Side-chain substitutions in a minibinder against a response regulator receiver protein

The surface covered by the binder, on a response regulator receiver protein from Pseudomonadota, consisted of a largely nonpolar helix face and a neighboring loop with charged residues. The binder, a 64-residue miniprotein, lay across it with two helices joined by a short loop.

Target sequence: MQKILVVDDDLVVLATISMGLRQAGYQVLQVDSGELAVQICKRENPDLAILDIRMPGMSGFEVAEVLRRVSKTPFIFLSAYSDEESVQSAKELGALGYLVKPVEIRRLVPAIEIALARAEDMEKLEDINSNLVVAMEGSREIDVAIGIIMQCHRLSRADAFKTLRTYARSQRVKINAVAQRVISGEDILLRC

Starting binder sequence: SNSPAYRGFLKREAAFEKRSKAIGRREVKKLYAQNSLDGLQRFNRYMHARSTRFYGREAARAAQ

A model of the two together, with the target as the first chain:
């Protein structure tokens, strides 16, 4: 069950969205301030935060700034404003969506699902990028492993790399670690 | 700024927000007890339109 944090100082908006999302099958946490939103993100680790932009005290943009630094909680904005500057600011903060109030629950749910899918894809990409940084540092080892796989399985270079990468992902280990095992002759990938 | 017109706006805005919160508390309590999502969505649209009218009137006042 996906856990959604709803942040809005408007009681009517907060109640409407919280009821609608609960009826749609989400677990909903609701707060009426930016300060509470930051605390709840740290404690409860919601899967997505829906942030109002204009709130007394800490604004939604300020909440997003903090979340980027101290939490990996993804977020979308729900705002009364659709001006180009506000949308651009949201994009620069890494928001996974921007919706203009009032919004129907029927439109909000698909936006949440898209944001959740984007967040999952970004997490997977970060894992790939970390593996690529390590691979660049140990590219000689990876090249040797690719060559071994190419010969053992009669694969193109591209297909051998994909095989190595796919195995590393399936085992949730770094590609360099798999390459070292291939070189040492210990791995199932070498069953010639 | 600190102009008398701007201070007048701030007072009217504060009064509008206070009244809006009172209306919202009352209606949300009723509609939530009824488990009425459709009612909450209609009321939310009404409150948004009400706010749009208030700020539209304030913009017109400032343009004079």
């Amino acid at each position: 069950m996906q856990k959604i944090l709803v942040v809005d100082d408007d009681l009517v908006v907060l109640a409407t969205i919280s009821m609608g999302l609960r009826q749609a099958g989400y677990q909903v946490l609701q707060v009426d301030s930016g300060e509470l939103a930051v605390q709840i993100c740290k404690r409860e680790n919601p899967d997505l935060a829906i942030l109002d932009i204009r709130m007394p005290g800490m604004s939604g943009f300020e909440v997003a700034e903090v979340l980027r630094r101290v939490s990996k909680t993804p977020f979308i904005f729900l705002s009364a404003y659709s001006d180009e500057e506000s949308v651009q600011s949201a994009k620069e903060l890494g928001a996974l969506g921007y919706l203009v109030k009032p919004v129907e629950i029927r439109r909000l749910v698909p936006a949440i699902e898209i944001a959740l899918a984007r967040a999952e894809d970004m997490e997977k990409l970060e894992d790939i990028n970390s593996n690529l940084v390590v691979a660049m540092e140990g590219s000689r080892e990876i090249d040797v492993a690719i060559g071994i796989i190419m010969q053992c399985h009669r694969l193109s270079r591209a297909d051998a790399f994909k095989t190595l990468r796919t195995y590393a992902r399936s085992q949730r280990v770094k590609i360099n670690a798999v390459a070292q095992r291939v070189i040492s002759g210990e791995d199932i990938l070498l069953r010639c | 700024s600190n102009s008398p017109a701007y201070r007048g706006f701030l007072k009217r805005e504060a009064a509008f927000e206070k009244r809006s919160k009172a209306i919202g508390r009352r209606e949300v309590k009723k509609l939530y007890a009824q488990n009425s999502l459709d009612g909450l969505q209609r009321f939310n649209r009404y409150m948004h339109a009400r706010s749009t009218r208030f700020y539209g009137r304030e913009a017109a006042r400032a343009a004079q």

In the starting model, the binder's first helix set R25, V28 and Y32 against target residues L11, V12, A15, M19 and R22. The second helix continued over the same face with L37, L40, F43 and N44, while Q41, R45 and H48 reached the target segment from K101 to I105. Each variant was compared with the parent, the best design at that point. All structures and binding outcomes were computational estimates, and none was measured.

1. The paired substitutions Y32I and L40R were predicted to be severely damaging. In the parent, Y32 on the first helix lay against target A15 and M19 and hydrogen-bonded to R22, while L40 on the second covered A15, T16 and M19. The variant could not be placed reliably on the target and was discarded. Burying a charged arginine on this mostly nonpolar patch was a plausible cause, although the loss of the tyrosine may also have mattered.

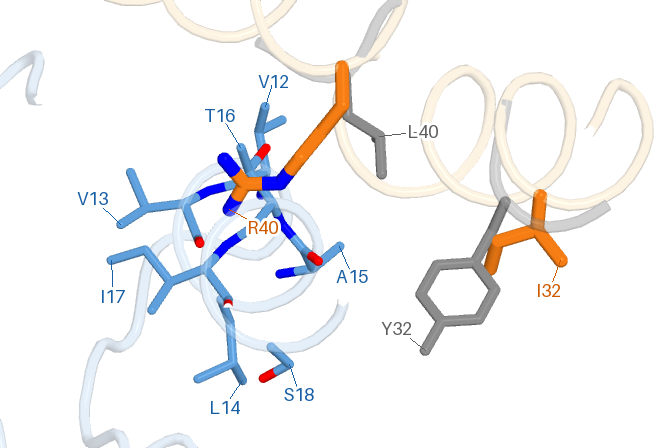
Y32I and L40R laid onto the parent's pose near target V12, A15 and T16, with old side chains in gray, new ones in orange and target residues in blue. Only one of the repeated predictions is pictured each time, with dashes for its possible hydrogen bonds; the text counts only contacts that most of the models share.

2. Introducing N35G and S36G into the binder's loop was also predicted to be severely damaging. N35 had hydrogen-bonded to target Q23, and S36 had only grazed M19. No dependable binding arrangement emerged, and the parent was retained. Besides removing the hydrogen-bonding side chain, consecutive glycines may have left the loop too flexible to hold the helices in register.

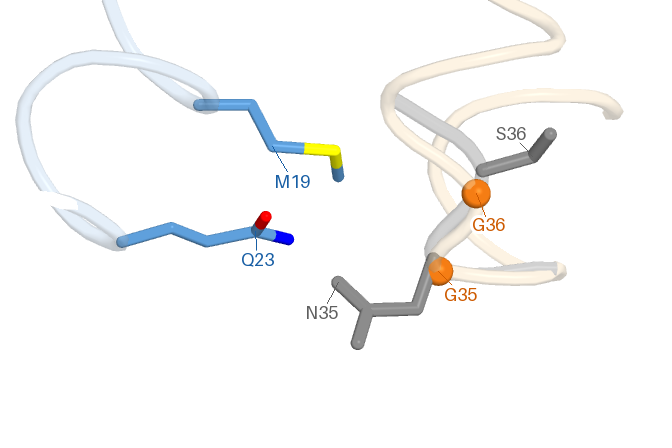
N35G and S36G beside target M19 and Q23.

3. R45G, in the second helix, was predicted to be damaging and was not kept. The arginine had formed a salt bridge with target E104, whereas glycine made no persistent contact. Binder Q41 also lost its hydrogen bond to the backbone of target I105. Loss of the charge pair, together with glycine's tendency to destabilize helices, probably loosened this edge of the interface.

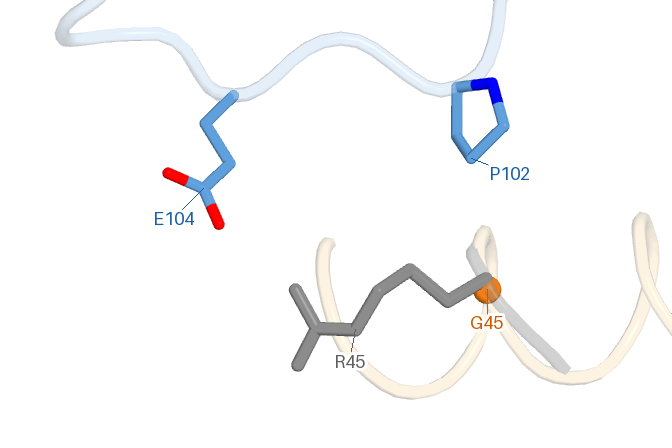
R45G beside target P102 and E104.

4. The prediction for F43L was advantageous, and this variant became the parent. Leucine rested on target V12 as phenylalanine had, and binder M47, one turn further along the second helix, now joined it there. The smaller aliphatic side chain may have let the helix settle more closely around the valine.

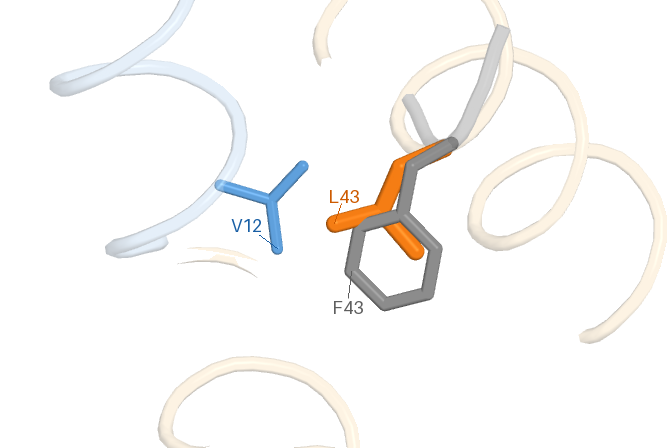
F43L next to target V12.

5. On its own, S36L was predicted to be severely damaging, and it was dropped. The loop serine had made only marginal contact with target M19, yet the leucine variant had no reliable placement, so the contacts did not explain the result. A serine just before a helix often caps it through its hydroxyl group, and both this leucine and the earlier glycine may have removed such support.

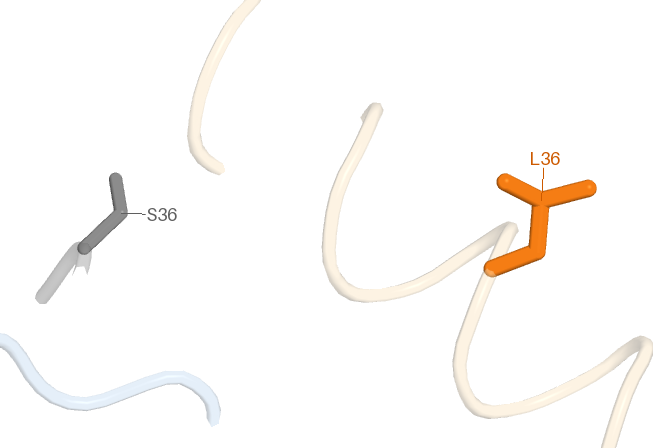
S36L laid onto the parent's pose, with no target residue close enough to be drawn.

6. Together, A15P and S20Y in the binder's first helix were predicted to be advantageous, and both were carried forward. Neither original residue had held a steady contact with the target, nor did the proline. Y20, however, reached target D10, lying against it and forming a hydrogen bond. Tyrosine offers both length and a hydroxyl suited to an aspartate, so this extension of the interface was the likelier source of the gain, although the substitutions were not separated.

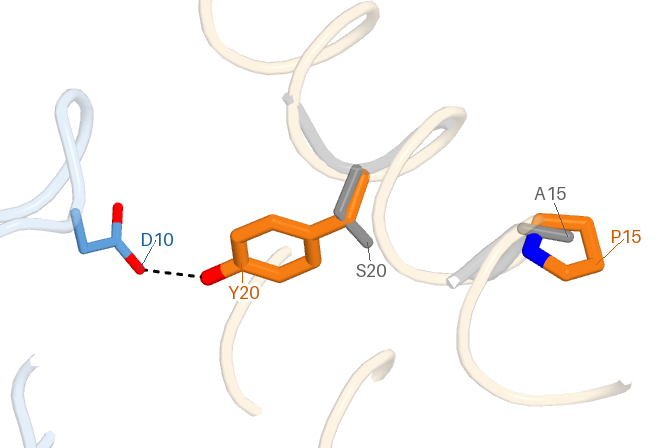
A15P and S20Y, with target D10.

7. K11R was predicted to be tolerated, with essentially no change. Neither side chain at this position in the binder's first helix engaged the target consistently, and the exchange preserved the positive charge. The parent kept its lysine.

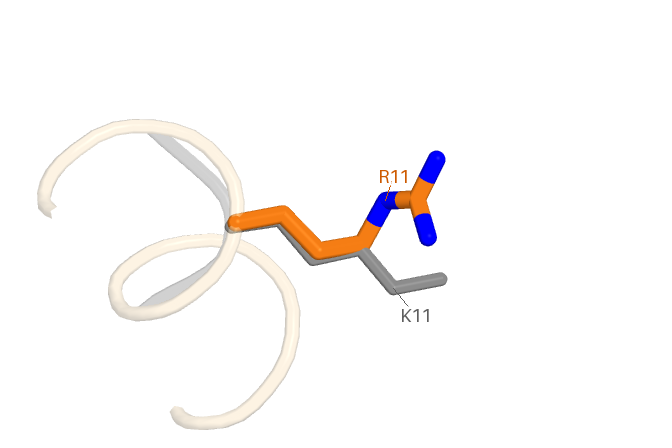
K11R, with no target residue near enough to be shown.

8. The combination of Y32E and Y46E was predicted to be advantageous and supplied the next parent. E32 only brushed target A15 and M19, giving up the tyrosine's packing and its hydrogen bond to R22. Position 46, on the second helix, had no steady target contact before or after. The gains appeared elsewhere, as binder Q41 packed against target I105 and binder N44 against T16. A small shift of the second helix may have been responsible, but it could not be assigned to either glutamate.

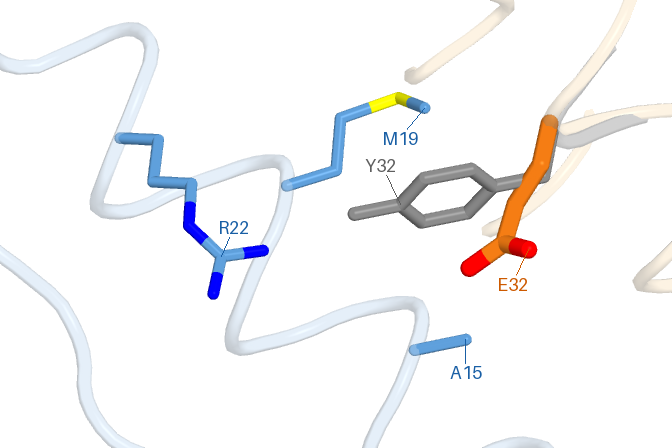
Y32E near target A15, M19 and R22.

9. Y20N combined with the reversion L43F was predicted to be damaging, so Y20 and L43 stayed. The shorter asparagine lost the tyrosine's packing and hydrogen bond with target D10. F43 still lay on target V12, and binder Q41 gained contact with T16. The result agreed with the earlier preference for leucine at 43 and with a useful role for Y20, without showing how much each contributed.

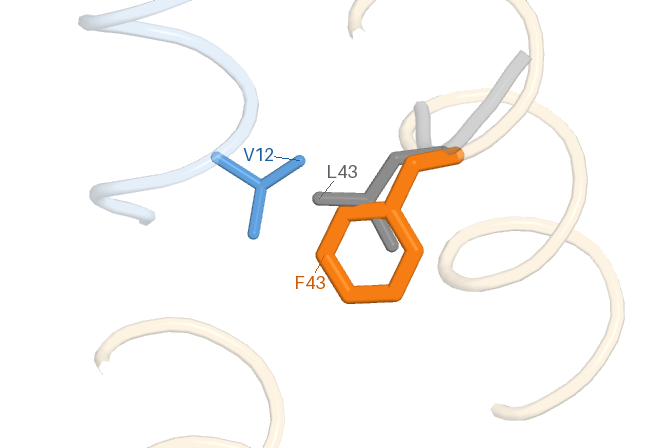
L43F against target V12.

10. For L40F, the predicted effect was damaging, and leucine was retained. Phenylalanine covered the same target residues, A15, T16 and M19, and preserved the backbone hydrogen bond with T16. Binder N44, however, lost its packing on target V12. The larger ring may have propped the second helix away from the surface, suggesting that this position needed the right size as well as nonpolar character.

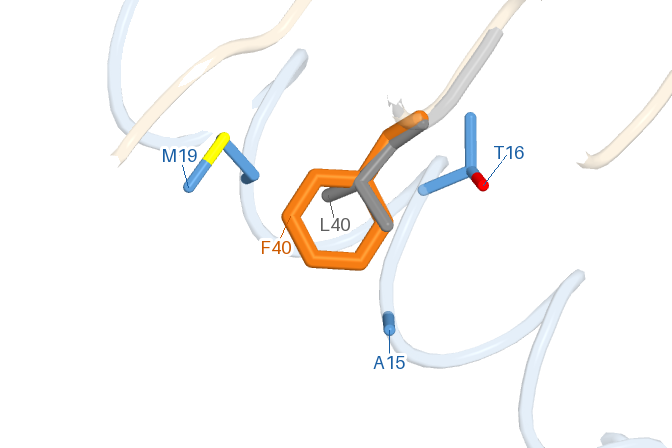
L40F against target A15, T16 and M19.

11. Placing Q41Y and N44Y in the second helix was predicted to be damaging. Y41 kept the packing and the hydrogen bond to the backbone of target I105 and added contact with T16 and E104. Y44 stayed on T16, exchanged V12 for V13 and P102, and hydrogen-bonded to the backbone of V103. Meanwhile, binder L37 lost target I105 and binder H48 lost K101. The bulky rings seemed to make their contacts at the expense of their neighbors, and neither was adopted.

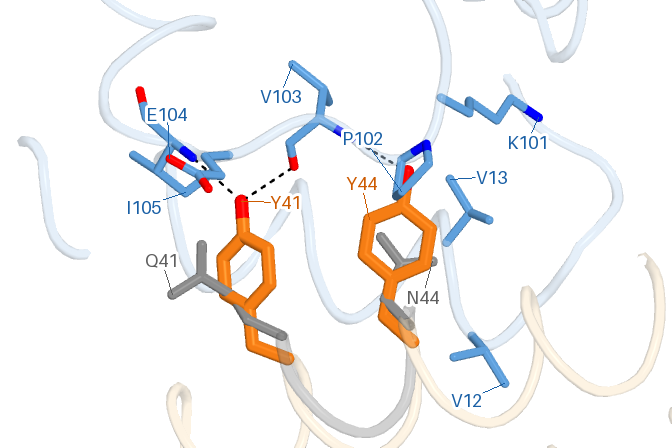
Q41Y and N44Y among target V12, V13 and K101 to I105.

12. E32V with Q41K was predicted to be damaging and left the parent unchanged. Valine, like glutamate, scarcely reached target A15 and M19. Lysine lost the glutamine's hydrogen bond to the I105 backbone and only skimmed T16 and I105. Packing also disappeared between binder V28 and target L11, L37 and I105, and N44 and T16. Glutamine's neutral amide probably suited the backbone better than a flexible, charged amine, though a share for E32V could not be excluded.

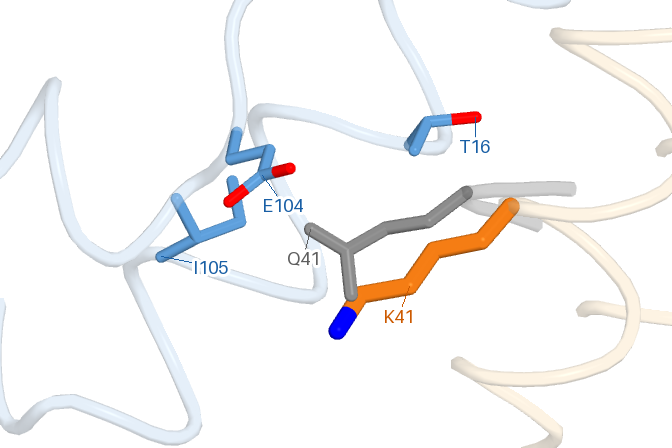
Q41K near target T16, E104 and I105.

13. The adjacent substitutions L31I and E32A, in the first helix, were predicted to be damaging and were set aside. L31 had lightly touched target M19, whereas isoleucine held no steady contact, and A32 kept only a faint approach to M19. Further away, binder Q41 stopped packing on target I105 and binder H48 on K101. The slight local changes did little to explain the outcome, which may instead have reflected a shift in how the helices sat together.

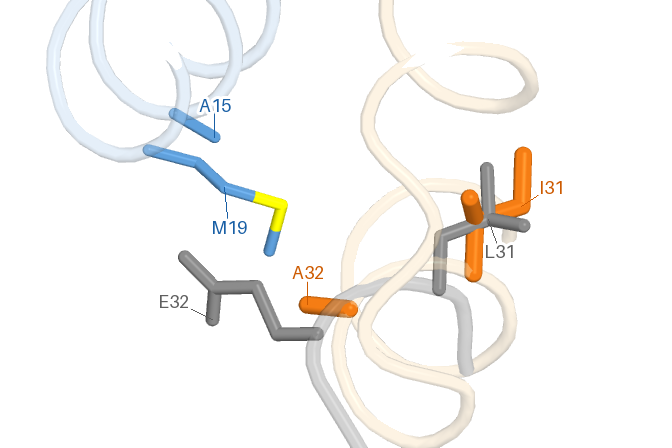
L31I and E32A near target A15 and M19.

14. H48F was predicted to be tolerated, scarcely differing from the parent. Phenylalanine at this second-helix position preserved the histidine's packing on target K101 and P102 and additionally reached A80. Either ring apparently sufficed against the proline and the lysine, and since the added contact brought no evident benefit, histidine remained.

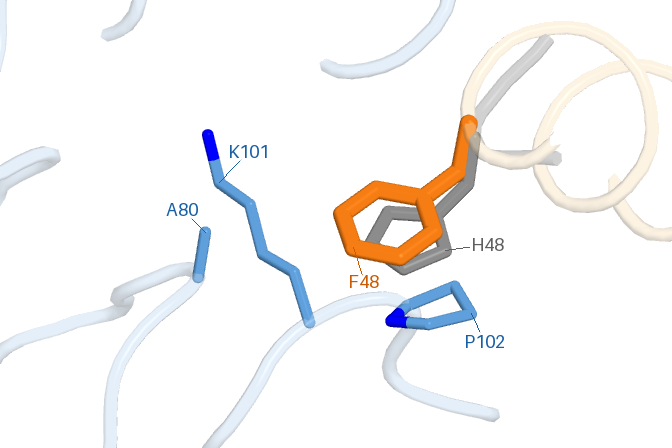
H48F with target A80, K101 and P102.

15. A damaging outcome was predicted for E32D together with Q41G, and neither was kept. Aspartate remained at the fringe of target A15 and M19. Glycine gave up both the hydrogen bond and the packing with I105 and barely met T16, while binder L37 lost target I105 and binder H48 lost K101. Removing the glutamine side chain, and perhaps weakening the helix, was the more evident explanation, although E32D was not tested alone.

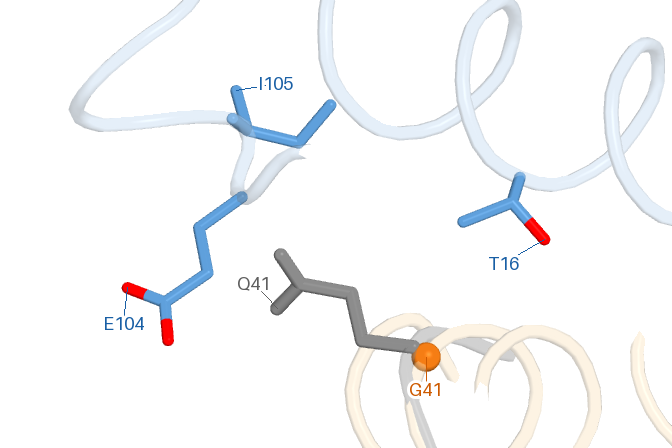
Q41G near target T16, E104 and I105.

The best design overall was variant 8, which carried A15P, S20Y, Y32E, F43L and Y46E. Its interface was modelled with confidence, and its predicted binding was far better than that of the starting design.

Final binder sequence: SNSPAYRGFLKREAPFEKRYKAIGRREVKKLEAQNSLDGLQRLNREMHARSTRFYGREAARAAQ

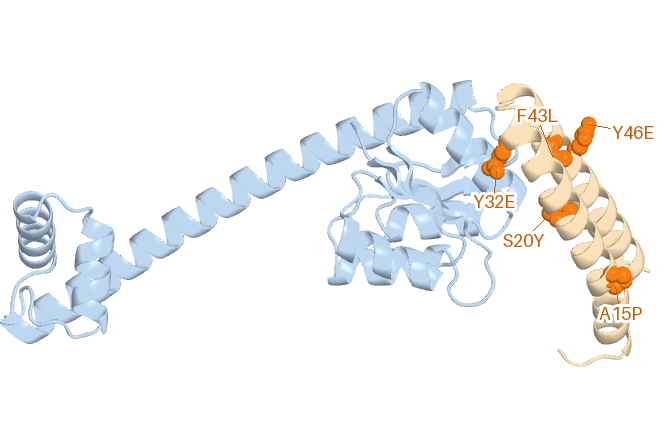
The final complex, with the target in pale blue, the binder in pale orange and side chains that differ from the start as orange spheres.

The predictions favored moderately sized nonpolar side chains over the target's helix face: binder V28 on L11, V12 and A15, L37 on M19, G20, Q23 and I105, L40 on A15, T16 and M19, and L43 and M47 on V12. Leucine was preferred to phenylalanine at both 40 and 43. Around this core, the favored design had a tyrosine at 20 reaching target D10, R25 lying on L11, a glutamine at 41 bonding to the I105 backbone, a compact N44 against V12 and T16, and a ring at 48, where histidine and phenylalanine served about equally against K101 and P102. Glutamates at 32 and 46 were favored as a pair, despite making little or no target contact.

The predictions weighed against leucine in place of the loop serine at 36 and against glycine at 45. They also disfavored variants containing arginine at 40, glycines at 35 and 36, tyrosines at 41 and 44, or lysine or glycine at 41, although each of these was judged only in combination. Every variant that replaced Q41 also lost the packing of binder L37 on target I105, so the modelled preference was for side chains that fitted their own site while leaving neighboring contacts intact.